# Designing a Binder for the RNA Polymerase Subunit Rpo4

The target is the DNA-directed RNA polymerase subunit Rpo4 from an unclassified member of the Diapherotrites.

Target sequence: MMDEKVLSSKQIPLIKVKEMLKELAKEGELTYEQTLTLKYADKFSKIPRTKVDKLIEELMKIDGITDDLAIKIADLLPQNEEILGLIIGKNAKISNDELTKIVKLVKSFYIPEDEKSSKKKK

Starting binder sequence: NDDDDDESIEILAIRLYNQISDAIESGNIDEVIAKMRERAKSAGDDDTKEIIELPIAYARTQLALLKQQQ

Computed backbone of the complex, before any changes:
């Protein structure tokens, strides 16, 4: 039974995990597992924390988007409705019109970094 | 070329993220991690092992950070 006054711990957005690990790195070398965690966060967490917070706020204005779901969307930054559908999963009570709206909102916060891919993989 | 590989990797990473997210909320994280480690050992190549191991490392790190904030 949840106590609403205690505010249940939510999953931490990847950008916050990344920030915590970068602070730890100032004190010494990260463990191998922490290094893998940074690599994971870099794969998905592509925007700065202020934009993550703003994106989550904007997502929660959309019908059907909870704070937990907004965090997942901000972590994964889906670029199309198919990928967004995978994130939403079992309770897809969000209309096709809202799916399109969410994808457009995400794309306004994040543009894939072509420099990492460069042209093609050579 | 690369877009087929990137899409498959991204889809797998998303599915693994969902599994970890559900496990964190339900408290089943140890069992889920054990199953994912078995899958990584069975993968047969280093790239697939890494794709599975990244979310495992993330889950363990996040769980440790969440415990500190309780």
């Amino acid at each position: 039974m949840m106590d609403e006054k205690v505010l249940s711990s939510k999953q931490i957005p990847l950008i916050k995990v990344k920030e915590m690990l970068k602070e730890l790195a100032k004190e010494g070398e990260l463990t191998y597992e922490q290094t893998l965690t940074l690599k994971y966060a870099d794969k998905f967490s592509k925007i700065p924390r202020t934009k993550v917070d703003k994106l989550i706020e904007e997502l929660m204005k959309i019908d059907g988007i909870t704070d937990d779901l907004a965090i997942k969307i901000a972590d994964l930054l889906p670029q199309n409705e198919e990928i967004l559908g995978l994130i939403i999963g079992k309770n897809a009570k969000i209309s096709n019109d809202e799916l399109t709206k969410i994808v457009k909102l995400v794309k306004s916060f994040y543009i894939p970094e072509d420099e990492k891919s460069s042209k093609k993989k050579k | 070329n690369d877009d087929d590989d990137d899409e498959s990797i991204e889809i797998l990473a998303i599915r693994l993220y969902n599994q970890i997210s559900d496990a964190i909320e339900s408290g089943n994280i140890d069992e889920v991690i054990a199953k994912m480690r078995e899958r990584a050992k069975s993968a047969g190549d280093d790239d697939t092992k890494e794709i599975i191991e990244l979310p495992i490392a993330y889950a363990r790190t996040q769980l440790a950070l969440l415990k500190q904030q309780q």

A structure prediction model scores the interface of each variant, so the poses, contacts and outcomes below are all computed, not measured.

## Trial 1: tyrosine in place of Asn1, lysine in place of Arg60

This pair of swaps is level with the parent sequence by the predicted score, and the parent stays. Binder residue 1 lies in a loop and has no steady target contact in either version. On helix 3, Arg60 forms a salt bridge with target Glu33, and Lys60 keeps it. The likely reason for the tie is that both side chains carry a positive charge.

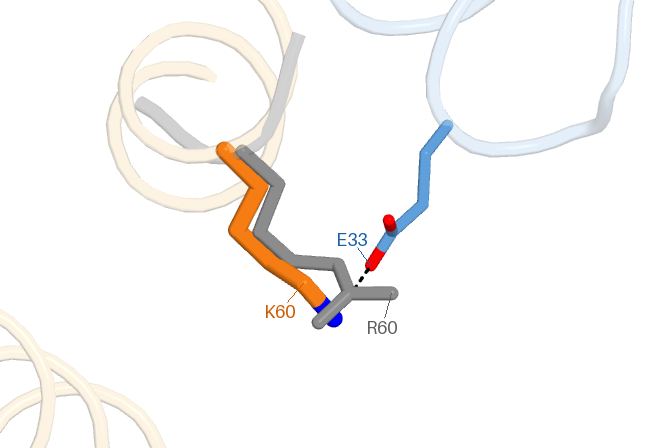
Lysine in place of Arg60 on the binder, with target Glu33 drawn; the old side chain is gray, the new one orange and the target blue. These views use one predicted model apiece and draw its polar contacts as dashes; some don't hold up in repeat predictions, and the text doesn't count them.

## Trial 2: glutamine in place of Asn1, serine in place of Thr61

The variant is far inferior by the predicted score, so the parent sequence stays. Thr61, on binder helix 3, packs against target Leu21 and Thr37 and hydrogen-bonds to Thr37. With the two swaps, the model no longer places the binder with confidence. Serine is slightly smaller than threonine, but the contacts alone don't explain so large a fall.

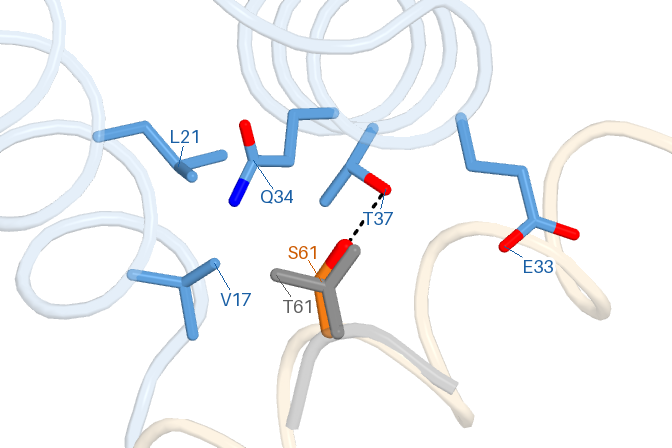
Serine in place of Thr61 on the binder, with target Val17, Leu21, Glu33, Gln34 and Thr37 drawn.

## Trial 3: arginine in place of Tyr17, glutamine in place of Leu54, serine in place of Arg60

By the predicted score this triple swap matches the parent sequence, which is kept. Tyr17, on binder helix 1, hydrogen-bonds to target Gln11 and Asp75 and packs on Lys72 and Leu76. Arg17 keeps much of this and gains a salt bridge with Asp75, plausibly because their charges are opposite. On helix 3, Gln54 gives up Leu54's packing on target Leu36 but hydrogen-bonds to Lys43, while Ser60 loses the salt bridge with Glu33.

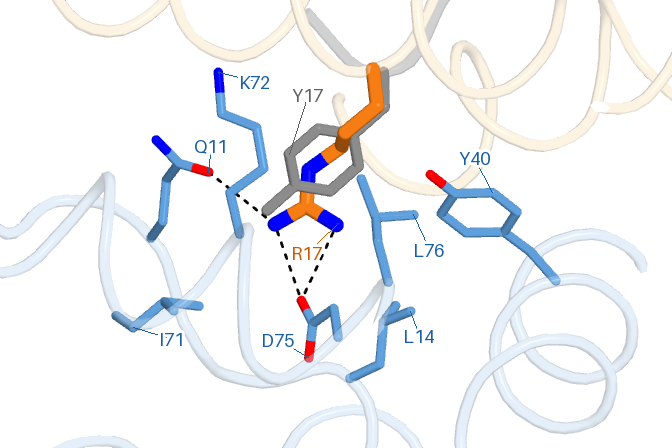
Arginine in place of Tyr17 on the binder, with target Gln11, Leu14, Tyr40, Ile71, Lys72, Asp75 and Leu76 drawn.

## Trial 4: tryptophan in place of Asp2, leucine in place of Asn18, glutamate in place of Ser21

Here too the predicted score barely separates variant from parent sequence, and the parent carries on. Residue 2 has no steady target contact before or after. On binder helix 1, Asn18 gives up a side-chain hydrogen bond to the backbone of target Leu86, and Leu18 packs on Ile87 instead. Ser21's hydrogen bond to Gln11 gives way to Glu21 packing on Gln11 and Lys72. Perhaps the new hydrophobic contact offsets the lost polar ones.

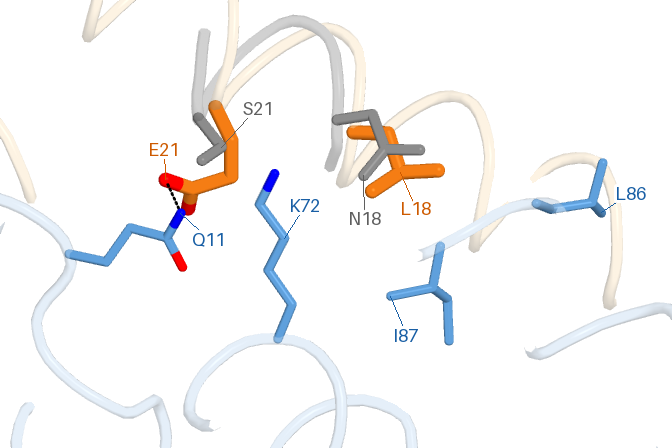
Glutamate in place of Ser21 and leucine in place of Asn18 on the binder, with target Gln11, Lys72, Leu86 and Ile87 drawn.

## Trial 5: threonine in place of Ile14, methionine in place of Gln62

This variant is superior by the predicted score and becomes the new parent sequence. On binder helix 1, Ile14 packs on target Leu76 and Ile83, whereas Thr14 packs on Leu86. On helix 3, Gln62 touches Ile12 and hydrogen-bonds to its backbone; Met62 trades that bond for packing on both Ile12 and Val17. A hydrophobic side chain plausibly suits those neighbors, but the trial doesn't separate the two swaps.

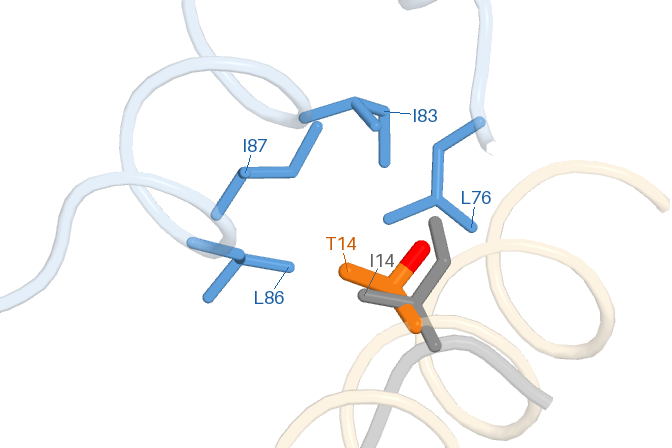
Threonine in place of Ile14 on the binder, with target Leu76, Ile83, Leu86 and Ile87 drawn.

## Trial 6: proline in place of Asp2, arginine in place of Glu53

Inferior by the predicted score, this pair leaves the parent sequence in place. Residue 2 still touches nothing steadily. Glu53, on binder helix 3, has no steady contact either, while Arg53 hydrogen-bonds to target Tyr32. Nearby, binder Glu50 loses its packing on target Lys39. The contacts give no clear reason for the drop: one is gained and one is lost.

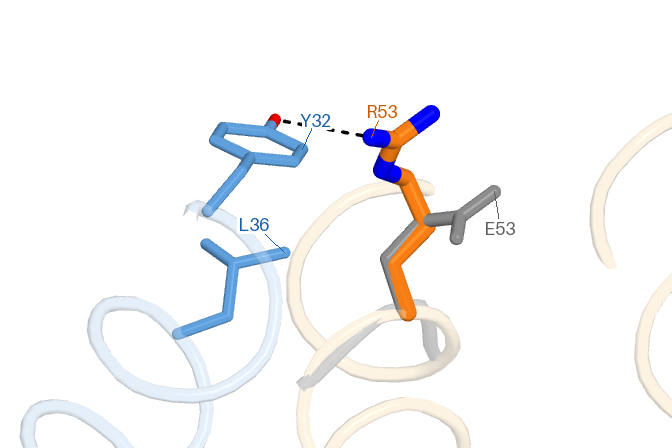
Arginine in place of Glu53 on the binder, with target Tyr32 and Leu36 drawn.

## Trial 7: tyrosine in place of Ile24, aspartate in place of Leu54, arginine in place of Ala57

The predicted score puts this variant far inferior, and the parent sequence stays. Ile24, on helix 1, has no steady contact in the parent. On helix 3, Leu54 packs among target Leu36, Lys39, Tyr40 and Lys43, while Ala57 packs on Leu36 and its backbone hydrogen-bonds to Thr37. The variant has no reliable predicted placement. Charged side chains probably fit poorly beside Leu36, though no single swap can be blamed.

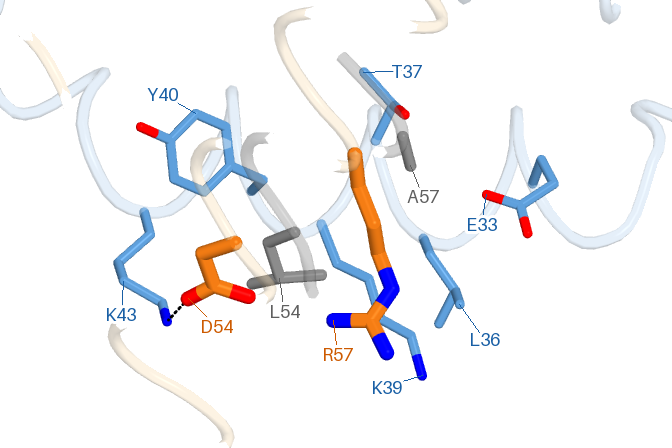
Aspartate in place of Leu54 and arginine in place of Ala57 on the binder, with target Glu33, Leu36, Thr37, Lys39, Tyr40 and Lys43 drawn.

## Trial 8: isoleucine in place of Ala57, isoleucine in place of Tyr58

Far inferior by the predicted score, this variant is set aside for the parent sequence. Ala57 sits close to target Leu36, and its neighbor Tyr58 packs on Leu14, Val17, Thr37 and Tyr40. Once both become isoleucine, the model loses confidence in where the binder sits. Isoleucine is larger than alanine and lacks tyrosine's aromatic ring, so either change may contribute.

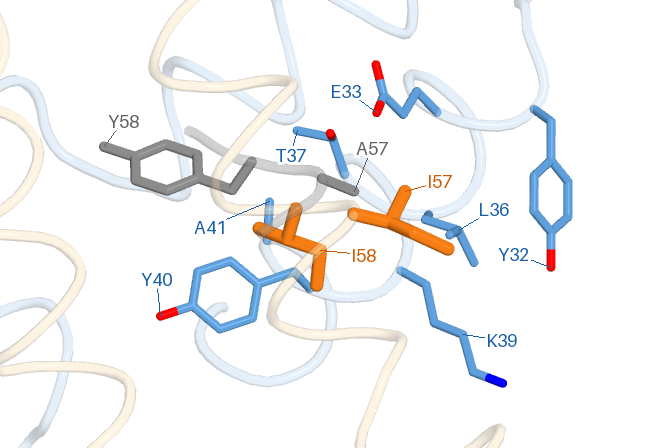
Isoleucine in place of Tyr58 and of Ala57 on the binder, laid onto the earlier design's pose, with target Tyr32, Glu33, Leu36, Thr37, Lys39, Tyr40 and Ala41 drawn.

## Trial 9: glutamine in place of Glu25, phenylalanine in place of Pro55, lysine in place of Arg60

This combination is inferior by the predicted score; the parent sequence remains. On helix 1, Glu25 sits near target Asp68, a like charge, and Gln25 removes that clash but makes little contact. On helix 3, Phe55 packs on Tyr40 as Pro55 does, and Lys60 keeps the salt bridge with Glu33. The whole pose shifts, and binder Tyr17 loses its packing on Leu14. Which swap causes the shift can't be told.

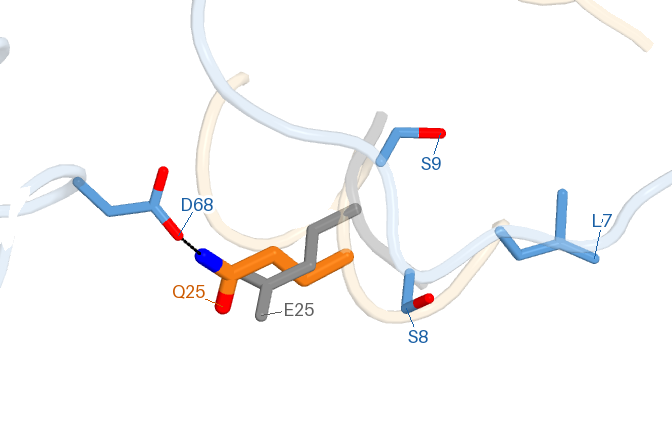
Glutamine in place of Glu25 on the binder, with target Leu7, Ser8, Ser9 and Asp68 drawn.

## Trial 10: leucine in place of Tyr17, alanine in place of Glu50, arginine in place of Pro55

The variant is far inferior by the predicted score, and the parent sequence holds. In the parent, Tyr17 bonds to target Gln11 and Asp75, Glu50 forms a salt bridge with Lys39, and Pro55 packs on Tyr40. None of these survives in a pose the model trusts. Leucine and alanine can't replace the polar contacts, which may explain part of the loss.

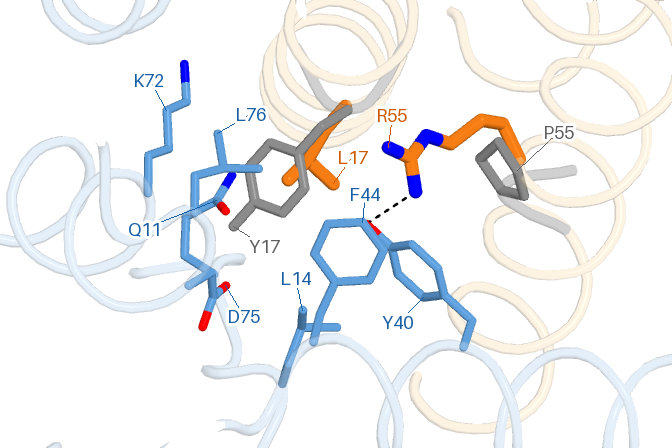
Leucine in place of Tyr17 and arginine in place of Pro55 on the binder, with target Gln11, Leu14, Tyr40, Phe44, Lys72, Asp75 and Leu76 drawn.

## Trial 11: serine in place of Pro55, phenylalanine in place of Thr61

Superior by the predicted score, this pair becomes the parent sequence. On helix 3, Ser55 nearly lets go of target Tyr40. Thr61 bonds to and packs on Thr37, whereas Phe61 reaches Val17, Met20, Leu21 and Thr37. The larger hydrophobic surface is a plausible source of the gain, even though binder Tyr58 loses its contacts with Thr37. Serine's share remains unknown.

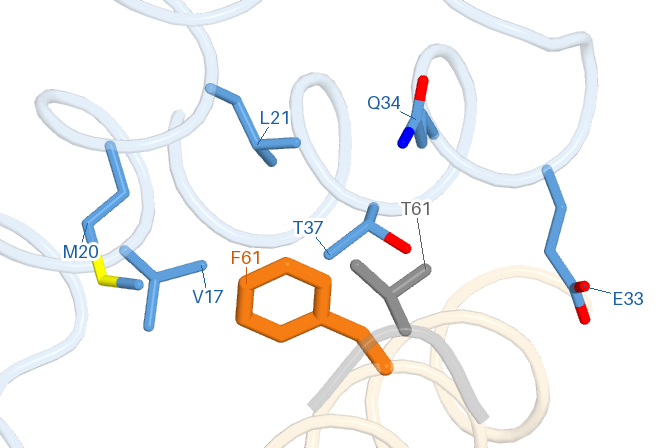
Phenylalanine in place of Thr61 on the binder, with target Val17, Met20, Leu21, Glu33, Gln34 and Thr37 drawn.

## Trial 12: glutamate in place of Tyr17, glycine in place of Ala57

These two swaps prove far inferior by the predicted score, so the parent sequence continues. Glu17 loses the bonds to target Gln11 and Asp75, keeping only Leu76 and a new hydrogen bond to Tyr40. Gly57 keeps its backbone bond to Thr37 but not the packing on Leu36. A negative charge is probably unwelcome near Asp75, though the glycine may also cost something.

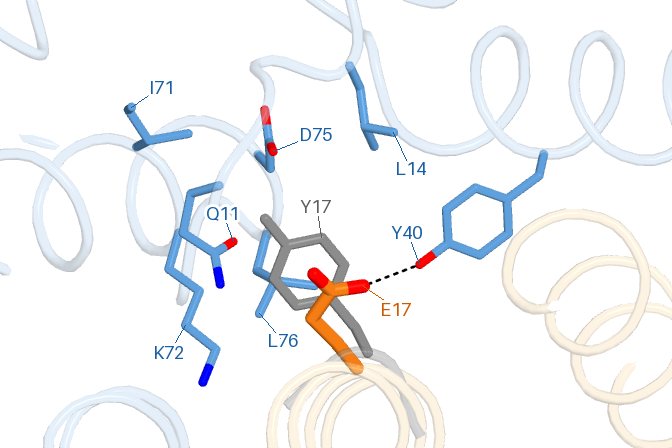
Glutamate in place of Tyr17 on the binder, with target Gln11, Leu14, Tyr40, Ile71, Lys72, Asp75 and Leu76 drawn.

## Trial 13: leucine in place of Tyr17, threonine in place of Ser21, threonine in place of Met62

By the predicted score this variant is inferior, and the parent sequence is retained. Leu17 keeps only the packing on target Leu76. Thr21 still touches Lys72 and adds a hydrogen bond to Gln11, while Thr62 loses Met62's contact with Ile12. The drop fits the loss of tyrosine's polar contacts and methionine's hydrophobic one, in unknown proportion.

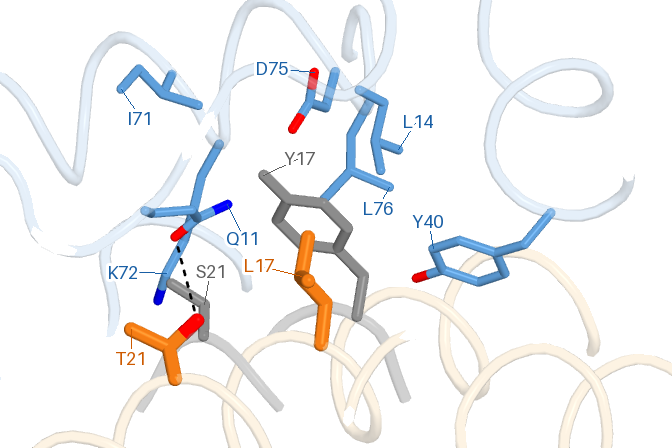
Leucine in place of Tyr17 and threonine in place of Ser21 on the binder, with target Gln11, Leu14, Tyr40, Ile71, Lys72, Asp75 and Leu76 drawn.

## Trial 14: valine in place of Tyr17, histidine in place of Phe61

The result is far inferior by the predicted score, leaving the parent sequence unchanged. Val17 packs on target Lys72 and Leu76 but makes no hydrogen bonds to Gln11 or Asp75. His61 still reaches Leu21 and Thr37, yet loses Val17 and Met20 of the target. Histidine is more polar than phenylalanine and so probably suits this hydrophobic patch less well; both swaps may weigh on the result.

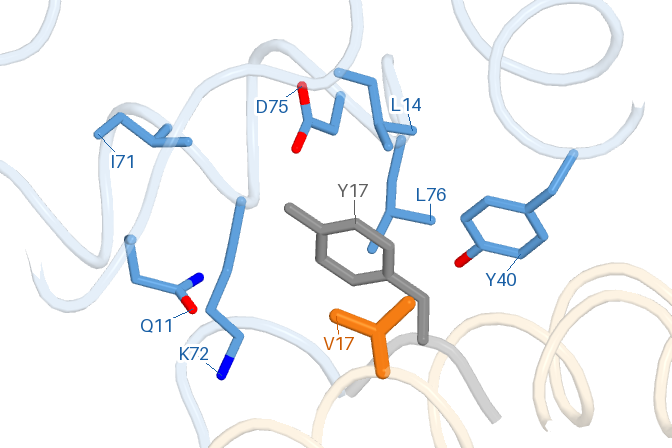
Valine in place of Tyr17 on the binder, with target Gln11, Leu14, Tyr40, Ile71, Lys72, Asp75 and Leu76 drawn.

## Trial 15: arginine in place of Glu7, arginine in place of Glu25, tyrosine in place of Leu65

This triple swap is superior by the predicted score and is the new parent sequence. On helix 1, Arg7 forms a salt bridge with target Glu82, where Glu7 has no steady contact. Arg25 forms one with Asp68, where Glu25 faces a like charge. On helix 3, Tyr65 packs on Ile12 as well as Met20. Matching opposite charges likely helps, but the three swaps share the credit.

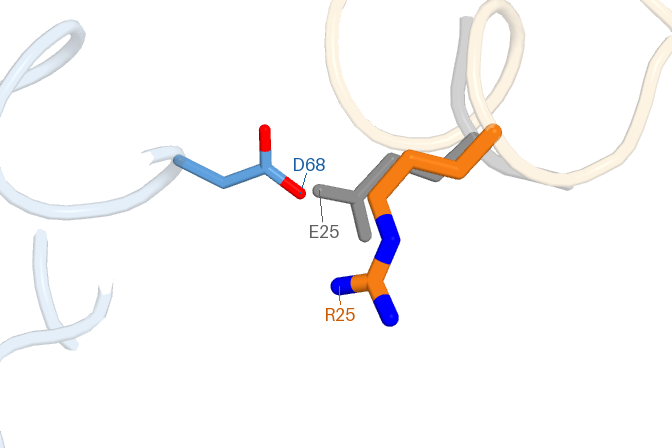
Arginine in place of Glu25 on the binder, with target Asp68 drawn.

## Trial 16: serine in place of Thr14, leucine in place of Tyr17

Inferior by the predicted score, the variant yields to the parent sequence. Thr14 packs on target Leu86 and Ile87; Ser14 makes only faint contact with Leu76. Leu17 again keeps just Leu76 and loses the hydrogen bonds to Gln11 and Asp75. Less packing and fewer polar contacts fit the decline, without showing which matters more.

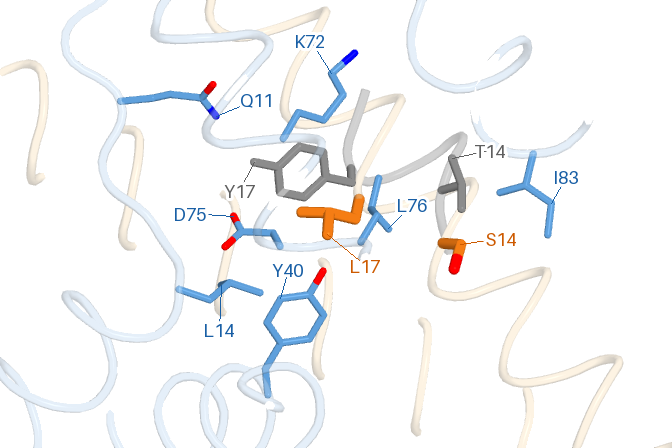
Leucine in place of Tyr17 and serine in place of Thr14 on the binder, with target Gln11, Leu14, Tyr40, Lys72, Asp75, Leu76 and Ile83 drawn.

## Trial 17: alanine in place of Gln19, arginine in place of Glu53

The predicted score hardly moves, and the parent sequence stands. Residue 19, on helix 1, has no steady target contact with either side chain. Arg53, on helix 3, now packs on target Leu36, but that added contact brings no clear gain.

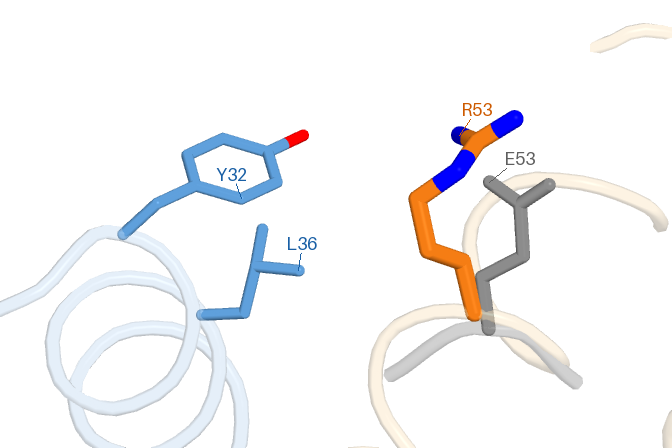
Arginine in place of Glu53 on the binder, with target Tyr32 and Leu36 drawn.

## The best design and what this target wants

The overall best is the variant from trial 15, far superior to the starting design by the predicted score.

Final binder sequence: NDDDDDRSIEILATRLYNQISDAIRSGNIDEVIAKMRERAKSAGDDDTKEIIELSIAYARFMLAYLKQQQ

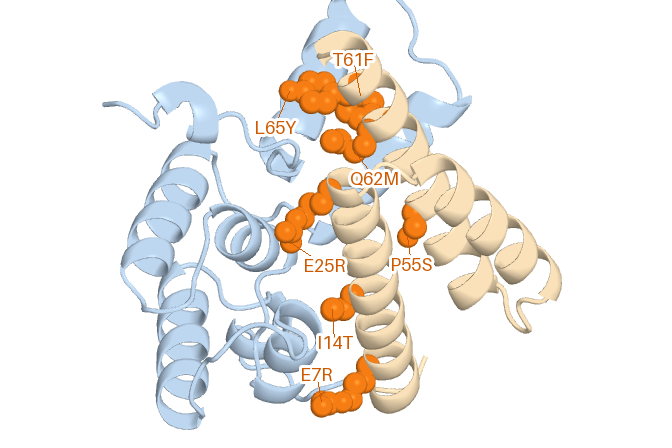
The whole final complex, with the target pale blue, the binder pale orange and the side chains that differ from the start as orange spheres.

On binder helix 1, the predictions favor tyrosine at position 17, where it meets target Gln11, Asp75 and nearby hydrophobic residues. Leucine, valine and glutamate there all come with losses, always alongside other swaps; arginine is tolerated in one combination. Threonine suits position 14 better than serine appears to, and arginines at 7 and 25 suit the acidic Glu82 and Asp68.

On helix 3, the predictions favor hydrophobic or aromatic side chains at 61, 62 and 65, facing target Ile12, Val17, Met20 and Leu21. Position 57 seems to want alanine: arginine, isoleucine and glycine all appear in far inferior variants, though never alone. Tyr58 is best kept, and aspartate at 54 looks risky, while glutamine there is tolerated once. Position 60 is forgiving, since lysine and even serine appear in variants that hold level.

What to avoid, then, is negative charge near Asp68 or Asp75, extra bulk at 57, and small or polar replacements at 61 and 62. Swaps at positions without steady contacts, such as 19, offer little to gain.